# Substitutions in a minibinder against an HxlR-type helix-turn-helix protein

The binder covers a mixed surface on its target, an HTH hxlR-type domain-containing protein from Bacillales. Helices and strands present charged, polar and greasy side chains, beside a loop rich in valine and proline. All structures and binding changes here come from a model's predictions, without laboratory measurement.

Target sequence: MNPQLCRVDDALQILVGKWKPIILLHLLEEDTLRFSELKRLIPGITQKMLTNQLRDLEEEDIIERVVYPVVPPKVEYSITEYGRTLHPILDAMHAWGTNHLQRKEAKHK

Starting binder, 84 residues: SEYELSPEEEYEFDAYVDLNYEKSQRFYRRFREMAKERGISDEKADEAFIDLEKLMFRLDLLEEELSEEIYRLMDKALDEALAQ

Modelled complex:
Amino acid sequence: MNPQLCRVDDALQILVGKWKPIILLHLLEEDTLRFSELKRLIPGITQKMLTNQLRDLEEEDIIERVVYPVVPPKVEYSITEYGRTLHPILDAMHAWGTNHLQRKEAKHK
Amino acid sequence: SEYELSPEEEYEFDAYVDLNYEKSQRFYRRFREMAKERGISDEKADEAFIDLEKLMFRLDLLEEELSEEIYRLMDKALDEALAQ
């Protein structure tokens, strides 16, 4: 890979921070979730933060927002086929992070 | 219109409705009874309830019960629906 042609920073802009990876992992596991379900599954996230993260992910076509024609309105969030292509990347990041943490703990012993 | 939400408000409104969904369902059932008593069609009643929810969202109303204030807002929404 030519470092000057590397688009890793474009991928990082989607995945940076602790909320978007966590949201995507829950959607990968559960397939379809409502706002309140996501908020309950992610301790410490605020309503405003979750709203902003979901908007960003939808704008990038990584998730979809489905509004059902019922009253009161029902809205669900699902990962898109495009968003599912992030799954191997998230798995690799988790595996590397796990190994890195173990390495750090061994150095402290 | 007075009930039109900005794109940002639409995401926030969706969160508001979902976080309060059981309350919204209780309010909706009572609102539909009131609409039926007035002879308002199901379609008009549904549109009026969505507008009422947007108003409650903008007023940041967190009431869990059918208070006198909620009934006044429901009456206003139904009066507006009859005027259409």
């Amino acid at each position: 890979m030519n470092p000057q042609l590397c688009r890793v920073d474009d991928a990082l802009q989607i995945l940076v921070g602790k909320w978007k990876p966590i949201i995507l992992l829950h959607l990968l596991e559960e397939d379809t979730l409502r706002f309140s379900e996501l908020k309950r599954l992610i301790p410490g996230i605020t309503q405003k933060m979750l709203t902003n993260q979901l908007r960003d992910l939808e704008e990038e076509d990584i998730i979809e927002r489905v509004v059902y024609p019922v009253v009161p309105p029902k809205v669900e969030y699902s990962i898109t086929e495009y968003g599912r292509t992030l799954h191997p990347i998230l798995d690799a990041m988790h595996a590397w992070g796990t190994n890195h943490l173990q390495r750090k703990e061994a150095k402290h012993k | 219109s007075e009930y039109e939400l900005s794109p940002e408000e639409e995401y926030e409104f969706d969160a508001y409705v979902d976080l309060n969904y059981e309350k919204s369902q209780r309010f909706y059932r009572r609102f539909r009874e009131m609409a039926k008593e007035r002879g308002i069609s199901d379609e008009k009643a549904d549109e009026a309830f969505i507008d009422l929810e947007k108003l409650m969202f903008r007023l940041d109303l967190l009431e869990e019960e059918l208070s006198e204030e909620i009934y006044r807002l429901m009456d206003k929404a139904l009066d507006e629906a009859l005027a259409q």

Each trial alters the running best and is compared with it. Substituted residues belong to the binder, and the partners they touch belong to the target.

## Trial 1: aspartate 46 to glutamate

Binder Asp46, in helix 2, rests against Val71 in the target's loop. Lengthening it is predicted to weaken binding. Glutamate still reaches Val71, but binder Tyr28 and Phe49 lose Pro72, suggesting a poorer fit around the loop.

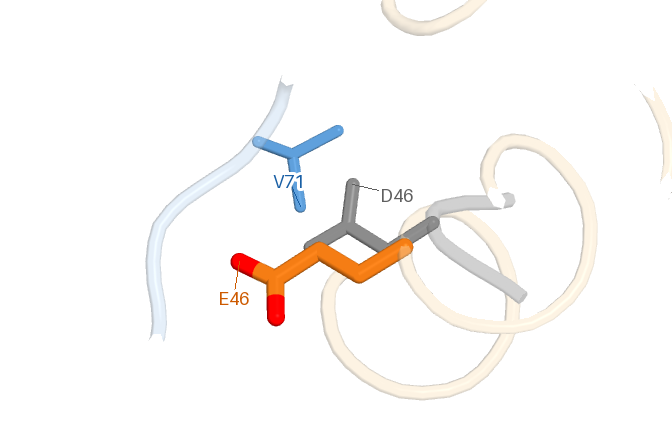
Aspartate 46 to glutamate beside Val71, with the old side chain gray, the new one orange and target residues blue. Each close-up shows one of several predicted models, with close polar atoms joined by dashes; the description keeps to bonds found in a majority of the models.

## Trial 2: alanine 15 to valine

Binder Ala15, in helix 1, touches Phe35 and Gln47. With valine there, the design is less likely to bind, by the model. Both contacts remain, but binder Tyr21 loses its hold on Pro72. The branched side chain may shift how the helix sits.

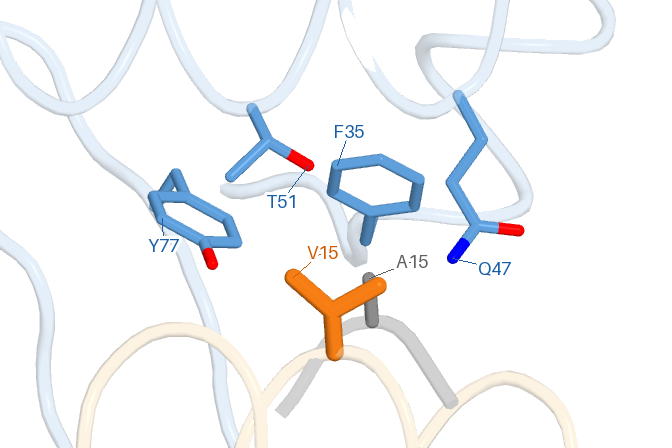
Alanine 15 to valine, with target Phe35, Gln47, Thr51 and Tyr77.

## Trial 3: aspartate 14 to tyrosine

In helix 1, binder Asp14 forms a salt bridge with Arg65 and touches Val75. The substitution is predicted to strengthen binding. Tyrosine gives up the bridge but lies across Arg65, Val67, Pro73 and Val75, and covering this largely nonpolar patch probably repays the loss. Tyr14 is carried forward.

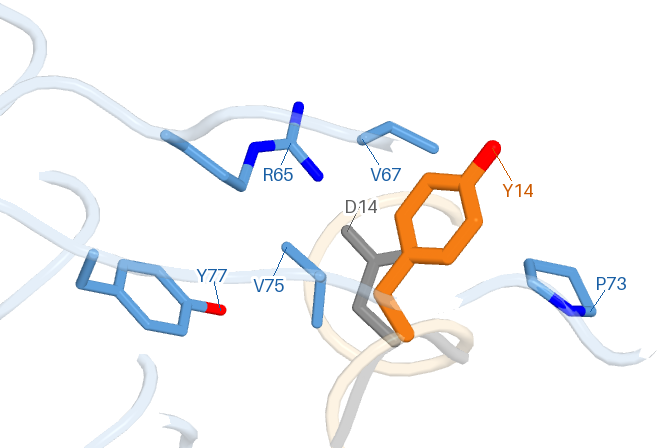
Aspartate 14 to tyrosine, with target Arg65, Val67, Pro73 and Val75.

## Trial 4: tyrosine 16 to alanine

Binder Tyr16, also in helix 1, only grazes Gln47. Trimming it makes the design more likely to bind, by the model, and Ala16 joins the running best. Alanine is just as peripheral, but binder Asp18 gains Val75, Leu19 gains Lys39, and Phe49 regains Pro72. Removing the ring may let the helix settle.

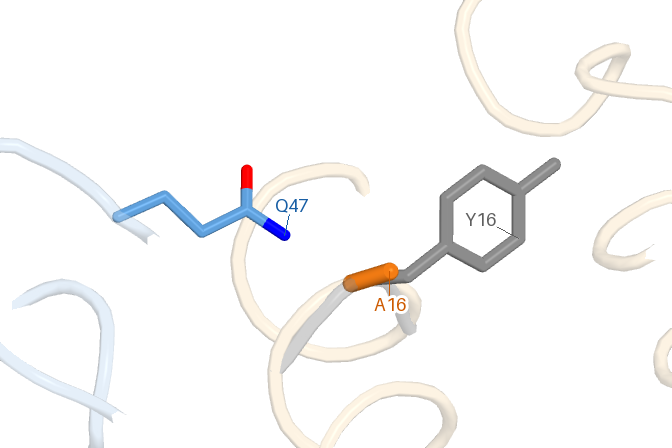
Tyrosine 16 to alanine, near target Gln47.

## Trial 5: tyrosine 21 to leucine

Binder Tyr21, in helix 1, contacts Arg34, Pro72 and Lys74 and hydrogen-bonds to the Pro72 backbone. Leucine is predicted to weaken binding. It keeps only the packing against Pro72, so the ring's reach and its hydroxyl probably both matter.

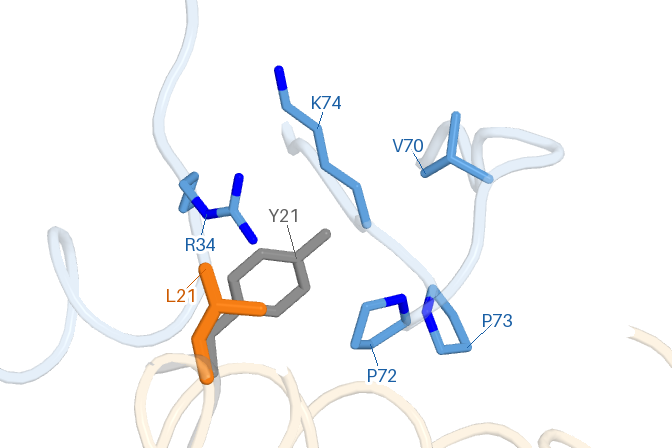
Tyrosine 21 to leucine, with target Arg34, Pro72 and Lys74.

## Trial 6: tyrosine 14 to phenylalanine, phenylalanine 49 to histidine

Binder Tyr14 now covers Val67, Pro73 and Val75, while Phe49, in helix 2, meets Val71 and Pro72. By the model, the double variant is less likely to bind. Phe14 keeps its patch and adds Arg65, His49 loses Pro72, and binder Asp18 loses a hydrogen bond to the Phe35 backbone. Either substitution could be responsible.

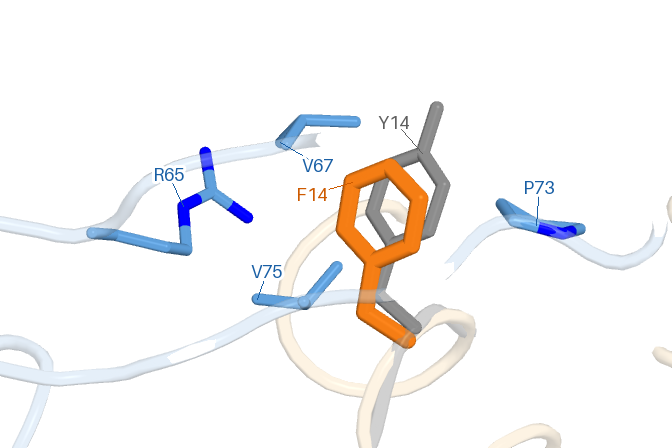
Tyrosine 14 to phenylalanine, with target Arg65, Val67, Pro73 and Val75.

## Trial 7: phenylalanine 49 to glycine

This substitution removes the binder ring lying against Val71 and Pro72. Predicted binding is about the same, and Phe49 stays. Glycine makes no lasting contact, while binder Glu8 gains a salt bridge to Lys48. The ring seems dispensable, or its loss is offset.

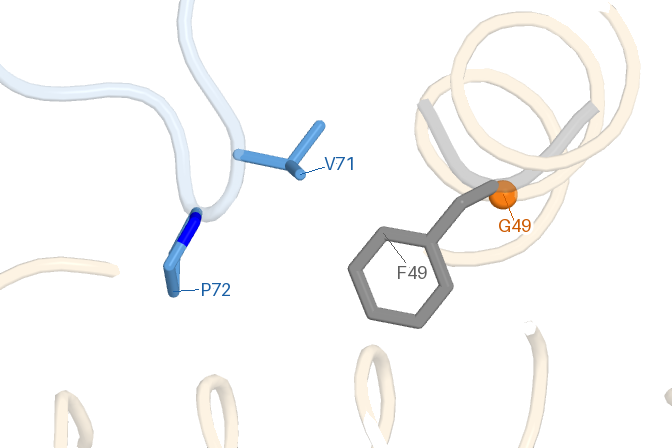
Phenylalanine 49 to glycine, beside target Val71 and Pro72.

## Trial 8: alanine 15 to aspartate, glutamate 53 to leucine

Binder Ala15 now touches only Phe35, and Glu53, in helix 2, skims Pro72 and Pro73. Together the substitutions are predicted to strengthen binding, and both are carried forward. Asp15 keeps Phe35, hydrogen-bonds to Thr51 and Tyr77, and forms a salt bridge with Arg65, while Leu53 remains marginal. That polar network is the likelier explanation, though neither substitution is tested alone.

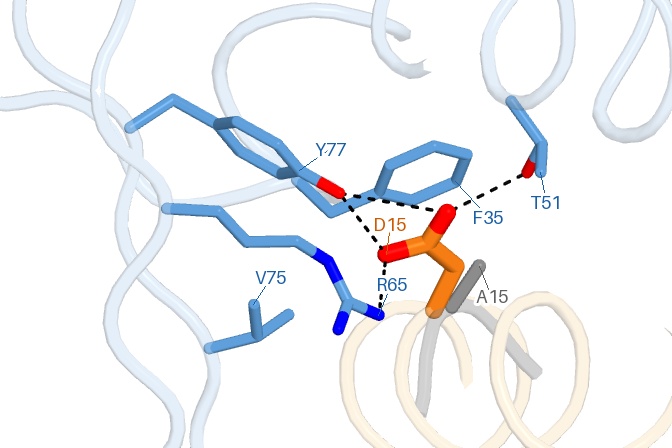
Alanine 15 to aspartate, with target Phe35, Thr51, Arg65 and Tyr77.

## Trial 9: phenylalanine 49 to methionine

A flexible chain replaces the binder ring beside Val71 and Pro72. The design is about as likely to bind, by the model, so the running best stands. Methionine keeps Val71 and binder Leu53 picks up Pro72, again suggesting a tolerant position.

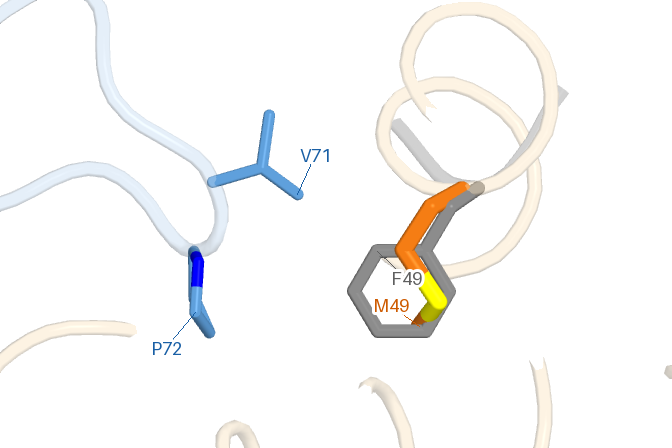
Phenylalanine 49 to methionine, beside target Val71 and Pro72.

## Trial 10: aspartate 15 to glutamate

Binder Asp15 links Thr51, Tyr77 and Arg65 while touching Phe35. One extra methylene is predicted to weaken binding. Glutamate keeps the hydrogen bonds but loses the Arg65 salt bridge, so the placement of the charge appears to matter.

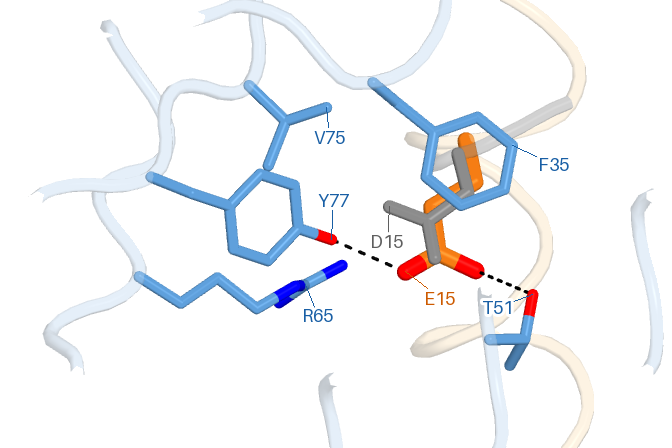
Aspartate 15 to glutamate, with target Phe35, Thr51, Arg65 and Tyr77.

## Trial 11: phenylalanine 13 to tryptophan, glutamate 47 to lysine

Neither binder Phe13, in helix 1, nor Glu47, in helix 2, touches the target consistently. Replacing both leaves predicted binding essentially unchanged, and neither substitution is kept. Trp13 reaches Pro73 and Lys47 finds no partner. Binder Phe49 and Ile50 each lose a loop proline, perhaps cancelling any gain.

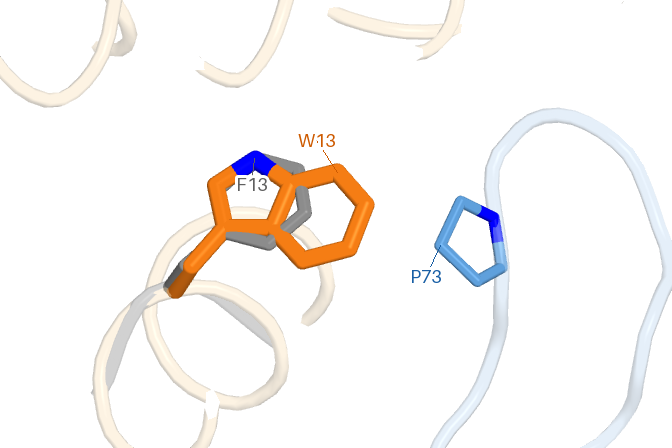
Phenylalanine 13 to tryptophan, beside target Pro73.

## Trial 12: leucine 19 to valine

Binder Leu19, in helix 1, nestles among Phe35, Ser36, Lys39 and Gln47. Shortening it makes little difference to predicted binding, and leucine stays. Valine retains Phe35 and Gln47, which suggests the other contacts add little.

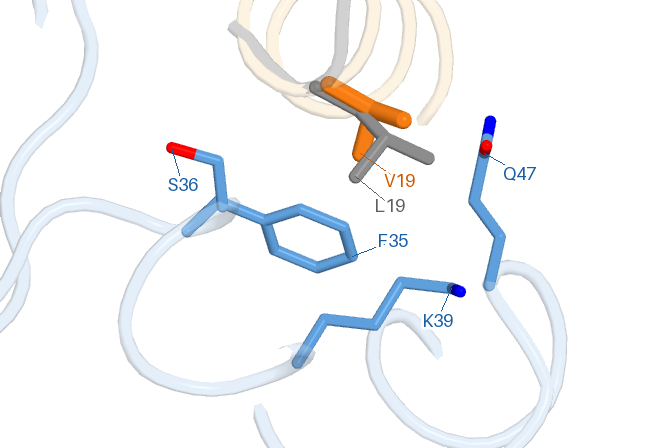
Leucine 19 to valine, with target Phe35, Ser36, Lys39 and Gln47.

## Trial 13: aspartate 18 to serine

Binder Asp18, in helix 1, forms a salt bridge with Arg34 and hydrogen-bonds to Ser36 and the backbones of Phe35, Ser36 and Val75. The serine variant is less likely to bind, by the model. Short and uncharged, serine merely brushes the site, and losing that network is the probable cause.

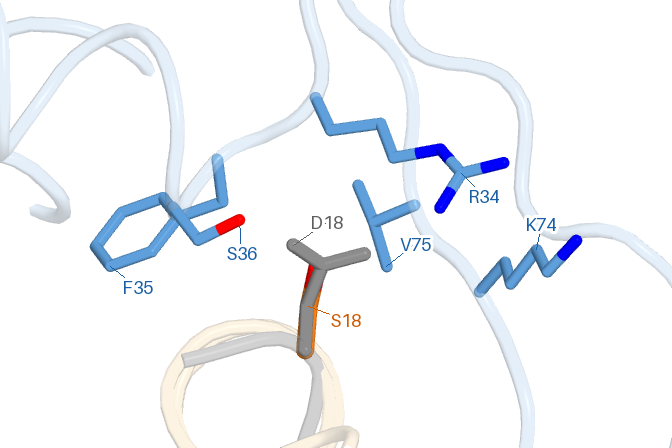
Aspartate 18 to serine, with target Arg34, Phe35, Ser36 and Val75.

## Trial 14: aspartate 15 to alanine, isoleucine 50 to phenylalanine

Binder Asp15 bonds with Thr51, Arg65 and Tyr77, and Ile50, in helix 2, touches Val71 and Pro73. This pair is predicted to weaken binding. Ala15 keeps only Phe35 and Phe50 only Pro73, although binder Glu10 now pairs with Arg65. The result fits a role for Asp15, but Phe50 may share the cost.

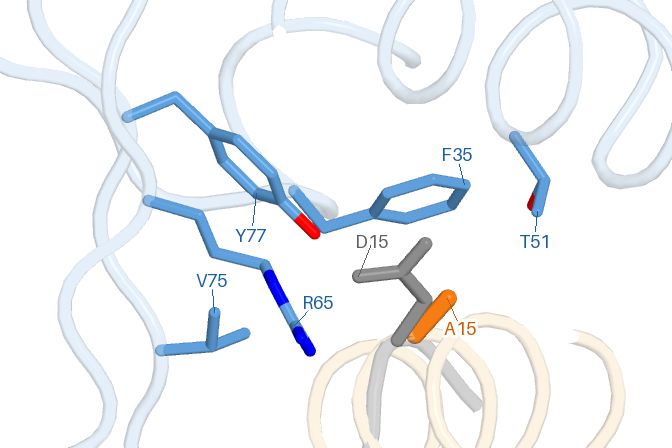
Aspartate 15 to alanine, with target Phe35, Thr51, Arg65 and Tyr77.

## Trial 15: aspartate 18 to tyrosine, leucine 19 to tyrosine

Binder Asp18 holds its polar network around Arg34 and Ser36, with Leu19 alongside against Phe35. With both replaced, the design is far less likely to bind, by the model. Tyr18 hydrogen-bonds to Arg34 but loses the salt bridge and backbone bonds, and Tyr19 loses Ser36. The broken network and added bulk may both contribute.

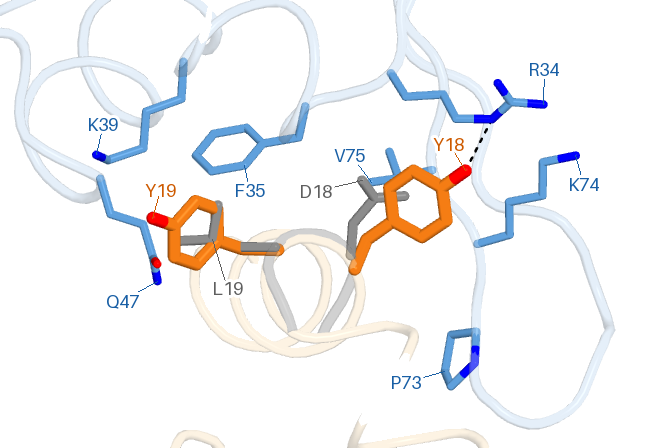
Aspartate 18 and leucine 19 to tyrosine, with target Arg34, Phe35, Lys39, Gln47, Lys74 and Val75.

## Trial 16: tyrosine 21 to glutamate, serine 24 to valine

Binder Tyr21 holds Pro72 and Lys74, and Ser24, a turn further along helix 1, also meets Pro72. The model predicts weaker binding for the pair. Val24 keeps its contact, while Glu21 trades the loop for an Arg34 salt bridge. That is probably a poor exchange, though valine's effect is not isolated.

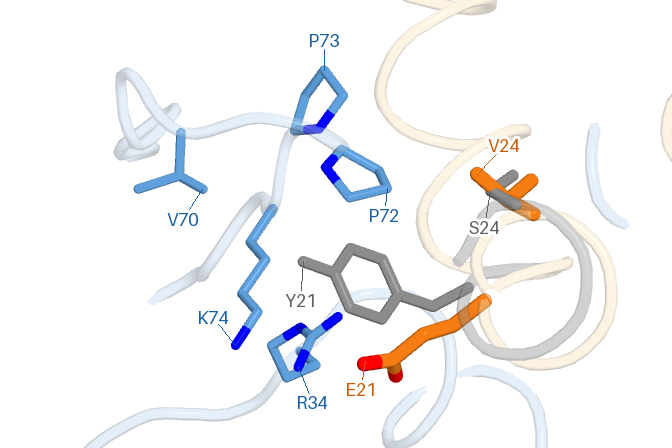
Tyrosine 21 to glutamate and serine 24 to valine, with target Arg34, Pro72 and Lys74.

## Trial 17: tyrosine 11 to histidine, tyrosine 21 to aspartate

In helix 1, binder Tyr11 lies against Thr51, Arg55 and Arg65 and hydrogen-bonds to Glu58, while Tyr21 grips the loop. Changing both is predicted to weaken binding. His11 adds a hydrogen bond to Arg65 but loses Thr51 and Glu58, and Asp21 has no persistent partner. Either loss could explain the result.

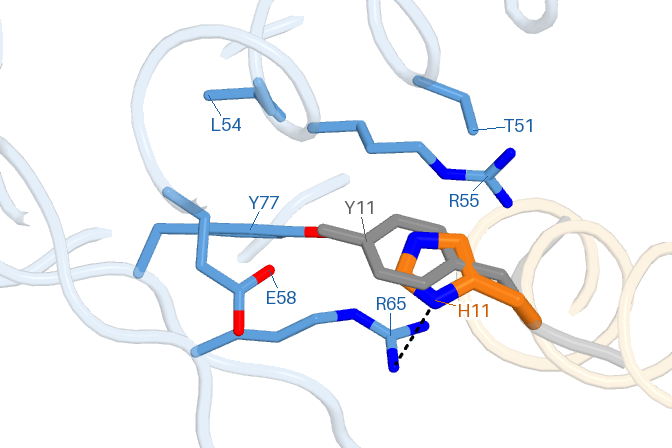
Tyrosine 11 to histidine, with target Thr51, Arg55, Glu58 and Arg65.

## The final design

The overall best comes from trial 8 and combines aspartate 14 to tyrosine, alanine 15 to aspartate, tyrosine 16 to alanine and glutamate 53 to leucine. By the model, it is far more likely to bind than the start, and its interface is predicted with confidence.

Final sequence: SEYELSPEEEYEFYDAVDLNYEKSQRFYRRFREMAKERGISDEKADEAFIDLLKLMFRLDLLEEELSEEIYRLMDKALDEALAQ

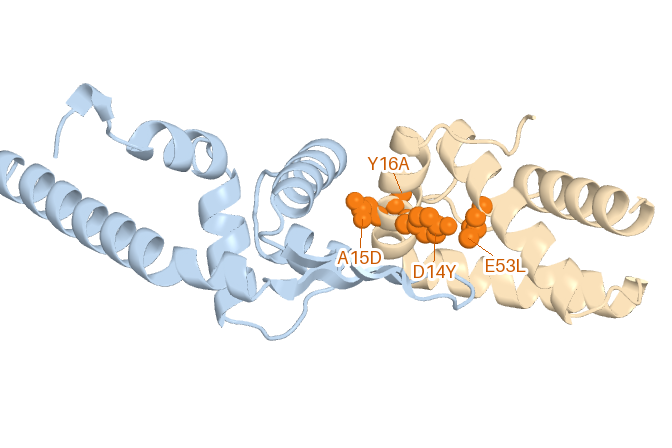
The final complex, with the target pale blue, the binder pale orange and side chains that differ from the start as orange spheres.

## What this target wants from a binder

The predictions favor an interface carried mainly by binder helix 1. Aspartate suits position 18, facing target Arg34 and the nearby backbone, and position 15, where it reaches Thr51, Arg65 and Tyr77. Tyrosine suits position 14, over Val67 and Pro73, and position 21, against Pro72. Tyr11 adds contacts around Arg55 and Glu58, though it is never changed alone.

Position 19 accepts leucine or valine against target Phe35, and position 16 does better with alanine than tyrosine. Helix 2 meets the target's loop, where binder position 49 tolerates glycine or methionine.

The predictions argue against lengthening Asp15 or Asp46, placing valine at 15, shrinking Asp18, replacing Tyr21 with leucine or an acid, and above all putting tyrosines at both 18 and 19.